# Side-chain replacements in a minibinder against proteasome assembly chaperone 4

Target, proteasome assembly chaperone 4: MEEKQRRERIQGGSPRHAPEGAATPGISLHDFSGRAGEQLAHFHVMRLRDSLFLWVGAEPALRSLAVAMCSPHDSIPVSTSLLGDASDTTSNSLAQRLAKKTKKQVFVSYNLPNTDSSFMLHIENRIKEEMKAFPEKF

Starting minibinder, 71 residues: MSDEEIKKALKKLREYREKLKKKDPETYEKALKNNKDNLKLFKEFFEIEFPKDNKKLRKEVEELVKELEKE

Structure prediction before any mutation:
Amino acid sequence: MEEKQRRERIQGGSPRHAPEGAATPGISLHDFSGRAGEQLAHFHVMRLRDSLFLWVGAEPALRSLAVAMCSPHDSIPVSTSLLGDASDTTSNSLAQRLAKKTKKQVFVSYNLPNTDSSFMLHIENRIKEEMKAFPEKF
Amino acid sequence: MSDEEIKKALKKLREYREKLKKKDPETYEKALKNNKDNLKLFKEFFEIEFPKDNKKLRKEVEELVKELEKE
């Protein structure tokens, strides 16, 4: 009857991109890629309300897995490596940094063979750029 | 891939949860809720990104999910 009723899905003036709301509360899936040197890396981000899962790799794998979370009382995250070689701390370090940045429980699975610190800086910069561009996906 | 690696992972997960609980019980409760949500995420990720014919990865994910459901 009234035109106002049929606009229930339009909110805040301008639904420029997605009429269903760009960040559906709850679950979000986001995929992106980037080059670090000559390596093409694929990134899969799965966001829930209070948790985040990040997978980084080139081929399907679960070579390592780590988890981290901050408490509101301490800036140092609690974390552990769940899977992977004990000498490889890459997933754990990335999980800690992302947990500090997002204030969520973060799982990271890093699956590229290169763990050099300079290479990892490129990986982290690509993630930060995506967080700036699409903050609602994180 | 081995049973030993899975046992170590579960022990580390329990130790992680105990550290959270000692530091802040509310953070611990959030982490428990997030583990259930993470099972859902892992199942979705597994079904979308890793096809059935990757038997090693499938087994590792299935065992981890199975043990997380017990915790």

The site is built mainly from target strands and adjoining loops. Binder helix 1 lies along target Val78 to Leu82, helix 2 crosses target His44, Met46, Phe53, Trp55 and Phe107, and helix 3 meets the target loop from Pro60 to Leu62.

Nothing here is measured in the laboratory: all structures and effects are computed. Each mutant is compared with the template, the best design at that point, which is initially the starting minibinder. Replacements always refer to the binder.

## Lys23Tyr + Ala31Met + Leu64Glu

Lys23Tyr + Ala31Met + Leu64Glu gives much lower predicted affinity, and no reliable complex is modelled. Lys23, in helix 1, forms a salt bridge with target Asp74 that tyrosine cannot reproduce. Ala31 and Leu64 only graze the target, but their replacements may share the blame.

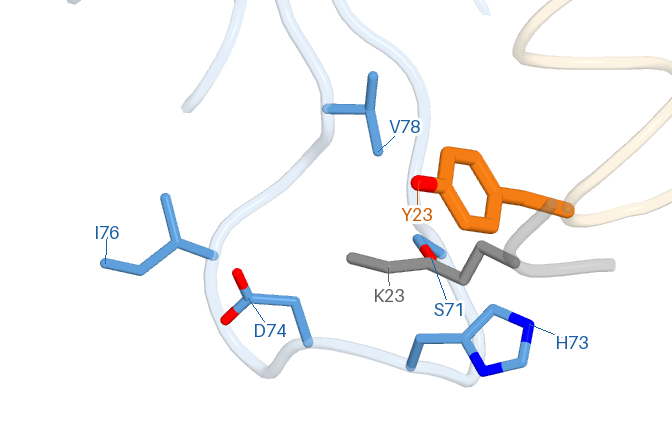
Lys23Tyr (old side chain gray, new orange) beside target Ser71, Asp74, Ile76 and Val78 (blue). Throughout, dashed lines are the polar contacts of just the one model drawn; the text follows the consensus of the predictions, so the two can differ.

## Ala9Met + Lys19Trp + Asn35Asp

Ala9Met + Lys19Trp + Asn35Asp underperforms severely in silico, with no dependable placement on the target. In helix 1, Ala9 rests on target Leu82 and Lys19 on target Val78. Larger side chains may crowd these contacts, though their effects cannot be separated from the charge added at 35.

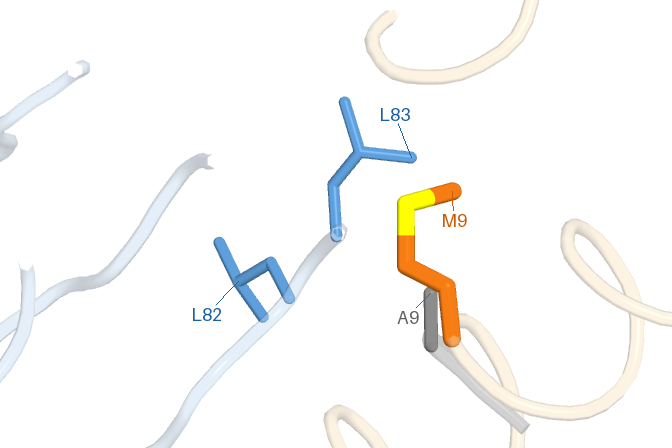
Ala9Met near target Leu82 and Leu83.

## Ala9His

Ala9His alone is predicted to be highly damaging. The binding mode becomes uncertain, suggesting that the space against target Leu82 accommodates a methyl group but not a bulky, polar ring.

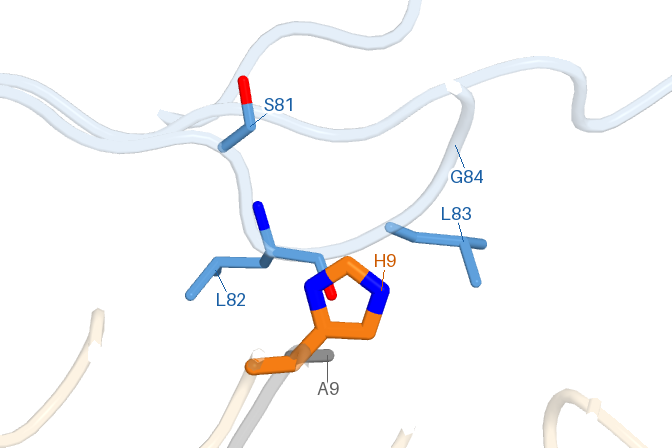
Ala9His beside target Ser81, Leu82, Leu83 and Gly84.

## Tyr16Leu

Tyr16Leu is expected to reduce affinity sharply, and no convincing complex emerges. From helix 1, Tyr16 covers target Val67, Val78, Ser79 and Thr80 and hydrogen-bonds to target Gln105. Leucine offers neither a broad ring nor a polar group, so hydrophobicity alone appears insufficient.

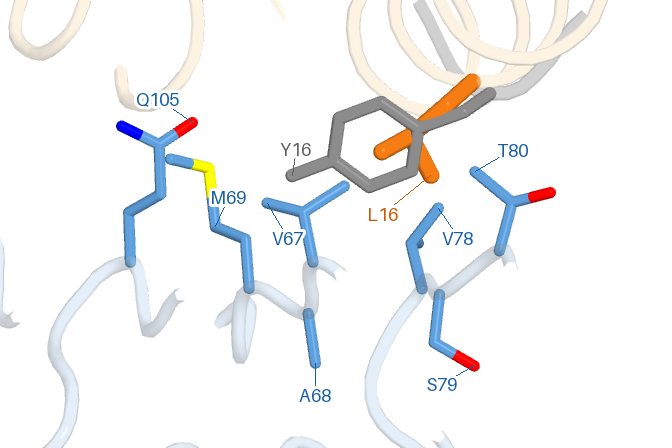
Tyr16Leu among target Val67, Val78, Ser79, Thr80 and Gln105.

## Leu20Trp + Asn34Arg + Phe45Trp

Leu20Trp + Asn34Arg + Phe45Trp is far inferior by the score and cannot be placed reliably. Leu20 contacts target Val78, while Phe45 in helix 2 nestles among target His44, Met46, Phe53 and Trp55. Tryptophan may overfill either site, and arginine at the peripheral position 34 could also contribute.

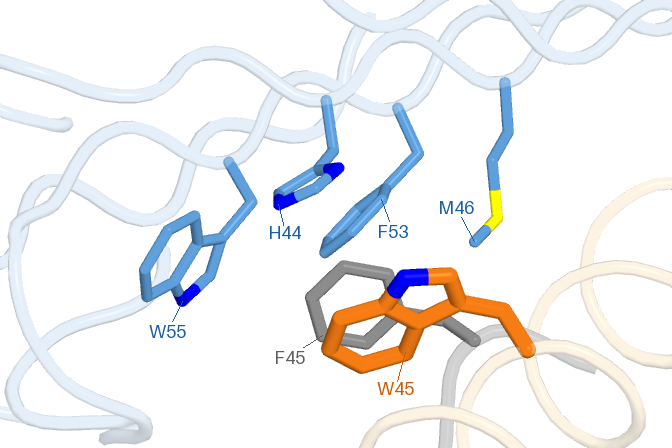
Phe45Trp, superimposed on the template's pose, with target His44, Met46, Phe53 and Trp55.

## Tyr16Trp + Asp37Glu + Arg58Ile

With Tyr16Trp + Asp37Glu + Arg58Ile, predicted affinity is much lower and the pose is unresolved. Only Tyr16 among the original residues has steady target contacts. The other replacements could still affect the binder's helices, so this mutant gives no verdict on tryptophan itself.

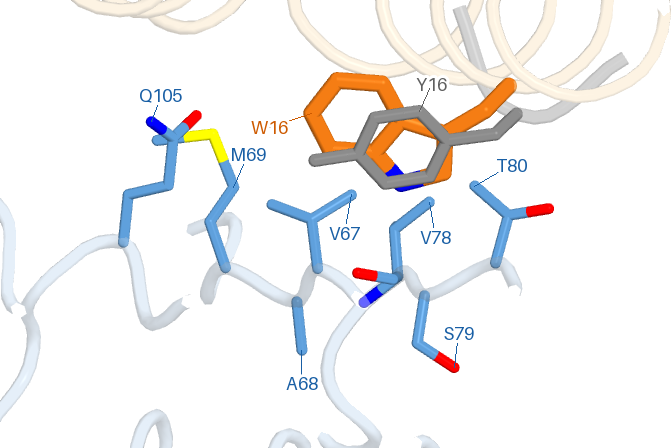
Tyr16Trp with target Val67, Val78, Thr80 and Gln105.

## Tyr16Met + Asn34Glu + Glu49Tyr

Tyr16Met + Asn34Glu + Glu49Tyr also underperforms badly in silico, yielding no trustworthy complex. Losing the ring at 16 is a plausible cause, as with leucine. Any benefit from removing the binder's Glu49 from beside the like-charged target Asp31 is hidden.

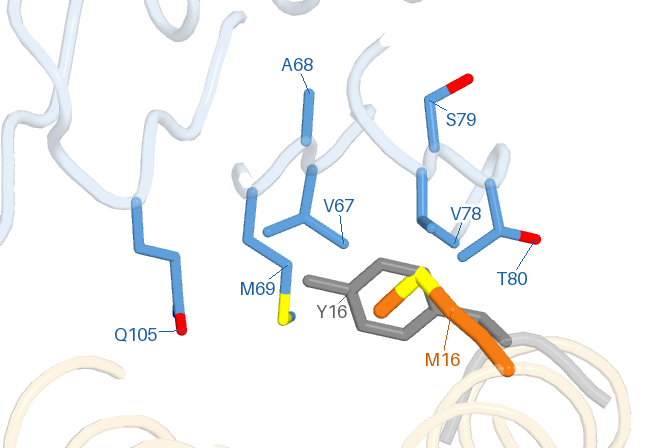
Tyr16Met facing target Val67, Val78, Thr80 and Gln105.

## Asn38Gln + Lys40Ile + Glu44Tyr

Asn38Gln + Lys40Ile + Glu44Tyr, all in helix 2, is predicted to be tolerated, with essentially no change. Gln38 stays against target Phe107 and trades a hydrogen bond with target Ser51 for one with Gln105. Ile40 brushes target Ile27 and Tyr44 reaches target Met46, while minor contacts lapse elsewhere. The template is retained.

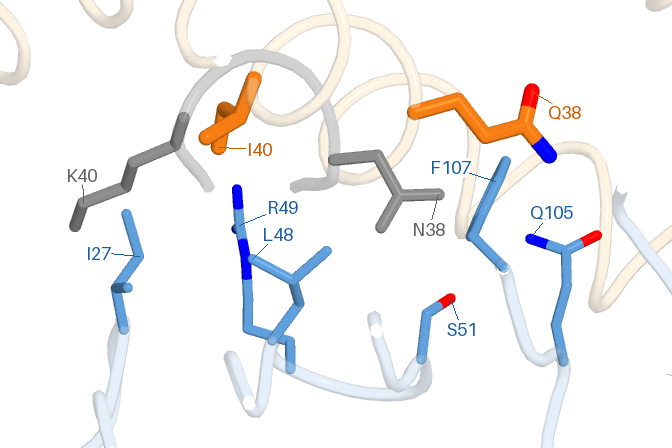
Asn38Gln and Lys40Ile with target Ile27, Ser51, Gln105 and Phe107.

## Asp37Glu + Asn38Phe + Asp53Gln

Asp37Glu + Asn38Phe + Asp53Gln is expected to enhance affinity and becomes the template. Phe38 gives up the hydrogen bond to target Ser51 but lies against both target Phe53 and Phe107, an aromatic patch that should suit it. The longer Glu37 reaches target Leu48, and Gln53, in a binder loop, skims target Pro60. The gain belongs to the set, since none of these replacements is tested alone.

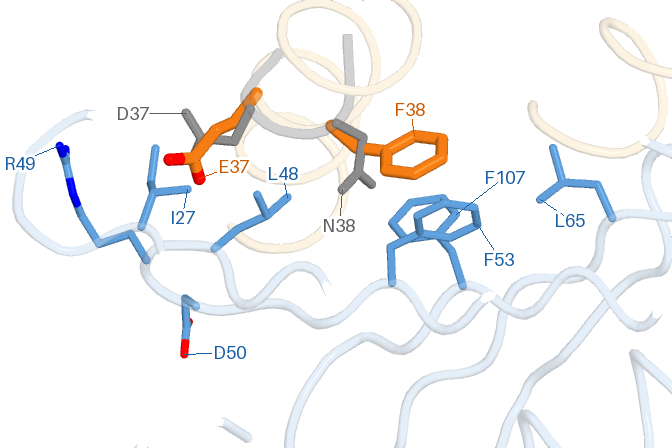
Asn38Phe and Asp37Glu near target Leu48, Arg49, Phe53 and Phe107.

## Glu49His

Glu49His outperforms the template in silico and is carried forward. At the end of helix 2, Glu49 holds a negative charge close to target Asp31. Histidine instead hydrogen-bonds to that aspartate, keeps the packing and hydrogen bond with target His44, and adds contact with target Leu29. Turning repulsion into attraction probably explains the gain.

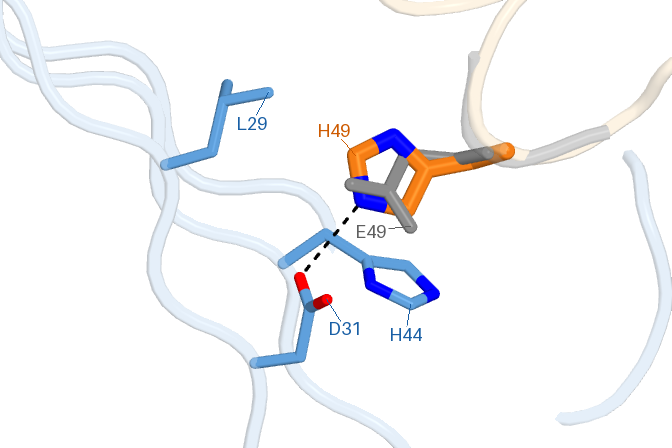
Glu49His with target Leu29, Asp31 and His44.

## Tyr16Ser

For Tyr16Ser, predicted affinity is far lower. Of the surface that tyrosine covers, serine retains only a glancing contact with target Thr80, and the binder's Lys19 and Lys23 lose hold of target Val78. New polar contacts, including a salt bridge from binder Glu37 to target Arg49, apparently cannot replace the ring.

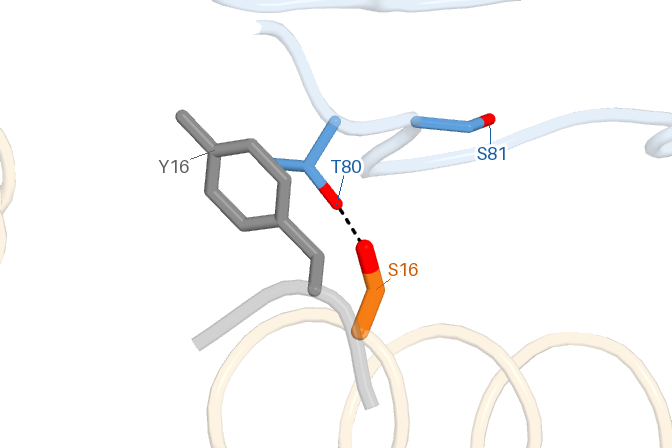
Tyr16Ser, with the template superimposed on the mutant's pose, near target Thr80 and Ser81.

## Tyr16Trp

Tyr16Trp alone is predicted to be advantageous and joins the template. The indole covers target Val67, Val78 to Thr80 and Gln105, and donates a hydrogen bond to the Val78 backbone. Binder Asn34 gains a hydrogen bond to target Gln105, tyrosine's former partner. A broad ring with a well-placed donor seems to fit here. The earlier loss with Trp16 may therefore reflect Arg58Ile or the different template.

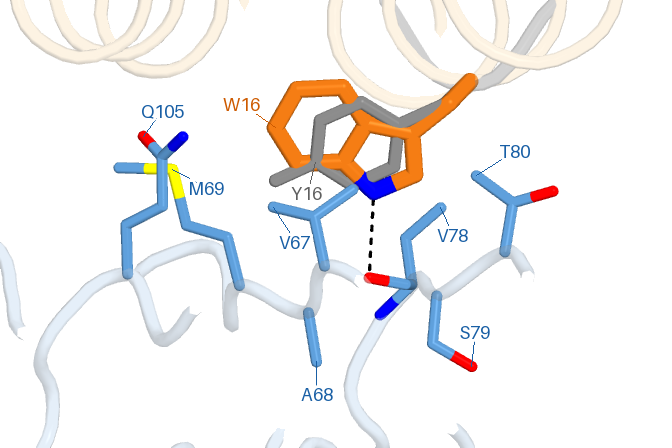
Tyr16Trp alongside target Val67, Val78, Ser79, Thr80 and Gln105.

## Glu67Asp

Glu67Asp is inferior by the score and is not kept. Neither residue at this helix 3 position steadily touches the target, so contacts do not explain the loss. Aspartate's lower helix propensity is one possibility.

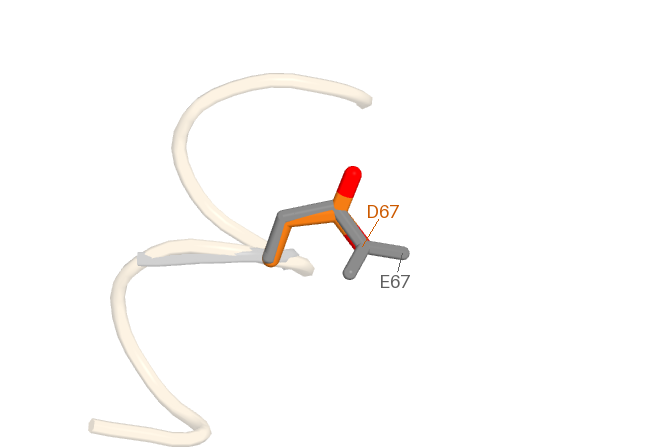
Glu67Asp, with no target residue near enough to show.

## Val65Leu

Val65Leu is expected to reduce affinity. This helix 3 position has no steady target contact before or after, yet binder Leu57 and Leu64 lose target Pro60 and Leu83, and binder Phe46 loses target Trp55. Despite some gains along helix 1, the larger side chain may unsettle the binder's own packing.

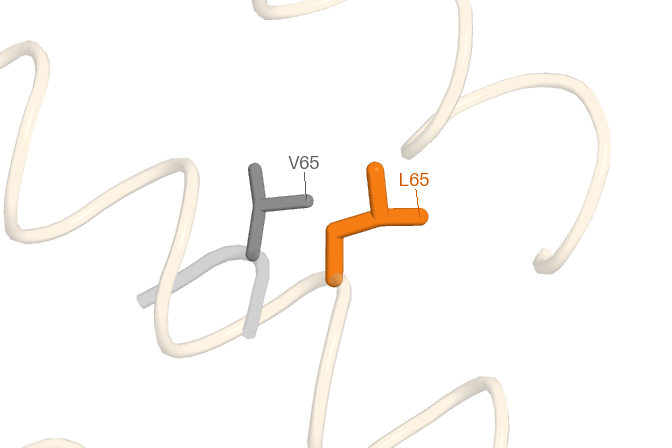
Val65Leu, with no target residue within drawing range.

## Tyr28Leu + Leu41Ala + Phe50Leu

Tyr28Leu + Leu41Ala + Phe50Leu leaves predicted affinity about level, and the template stands. Position 28 remains off the interface. Ala41, in helix 2, keeps target Met46 and exchanges target Ile27 for Leu48. Leu50, in the loop after that helix, keeps target Pro60 but loses Trp55. Binder Phe38 newly reaches target Leu65, hinting at compensatory repacking.

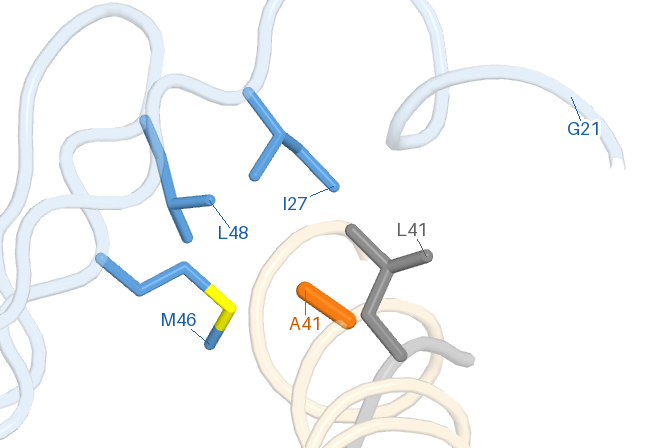
Leu41Ala near target Ile27, Met46 and Leu48.

## Ala9Ile + Asp24Glu + Phe38Val

Ala9Ile + Asp24Glu + Phe38Val is predicted to be strongly damaging. The binder shifts, and its Trp16 loses the backbone hydrogen bond to target Val78. Val38 keeps target Phe107 but not Leu48 or Phe53. Ile9 gains contacts with target Leu65, Leu82 and Leu83, possibly acting as a wedge, while Glu24 leaves target Pro72 and hydrogen-bonds to Ser71. No single cause is isolated.

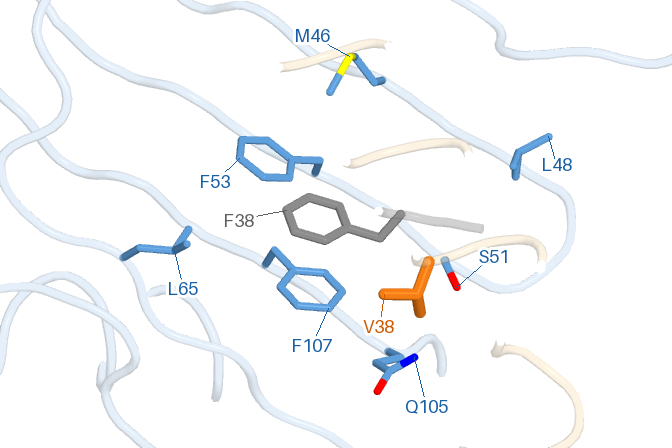
Phe38Val among target Leu48, Phe53 and Phe107.

## Phe50Leu

Phe50Leu alone underperforms markedly in silico. Leucine again holds target Pro60 but loses Trp55, and binder Ile48 and Leu64 slip from target Leu29 and Leu83. The aromatic contact seems valuable in this template. Tyr28Leu or Leu41Ala presumably offsets its loss in the triple mutant, although the contacts do not establish how.

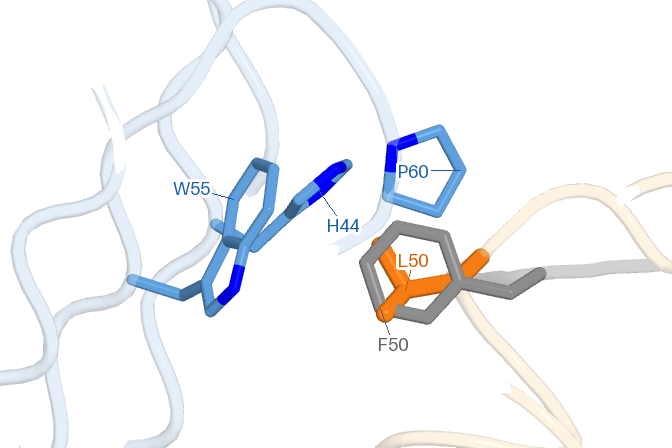
Phe50Leu beside target His44, Trp55 and Pro60.

## Final design

The best design carries Tyr16Trp + Asp37Glu + Asn38Phe + Glu49His + Asp53Gln. Its predicted affinity is far higher than that of the starting minibinder, and its interface is modelled with confidence.

Final sequence: MSDEEIKKALKKLREWREKLKKKDPETYEKALKNNKEFLKLFKEFFEIHFPKQNKKLRKEVEELVKELEKE

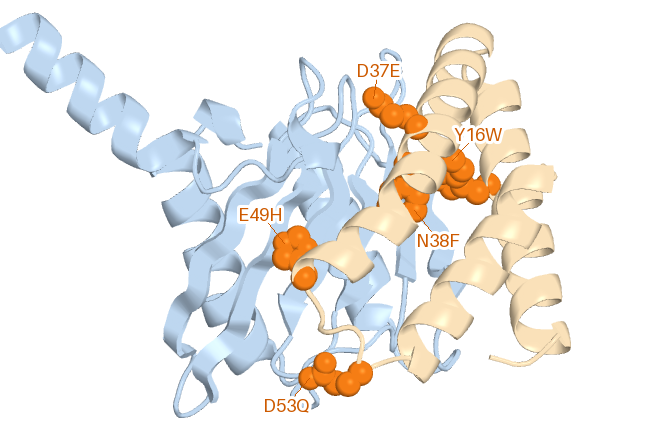
The final complex, with the target pale blue, the binder pale orange and side chains that differ from the start as orange spheres.

## What the target wants from a binder

The predictions favor aromatic side chains over the target's strands. Binder position 16 needs a large ring with a hydrogen-bond donor, preferably tryptophan, against target Val67 and Val78 to Thr80. Phenylalanine is favored at 50, against target Trp55 and Pro60. It also appears suitable at 38, against target Phe53 and Phe107, and at 45, between target His44 and Trp55, although these positions are varied only in combination.

Around these rings, the models favor complementary polar groups, most clearly histidine at 49 facing target Asp31. The best design also pairs Lys23 with target Asp74 and Glu37 with target Arg49, though neither salt bridge is tested separately.

The predictions argue against bulk at 9, small or aliphatic residues at 16, a lone leucine replacement at 50, and negative charge beside target Asp31. They also favor keeping the binder's Val65 and Glu67, where even conservative replacements away from the interface lower predicted affinity.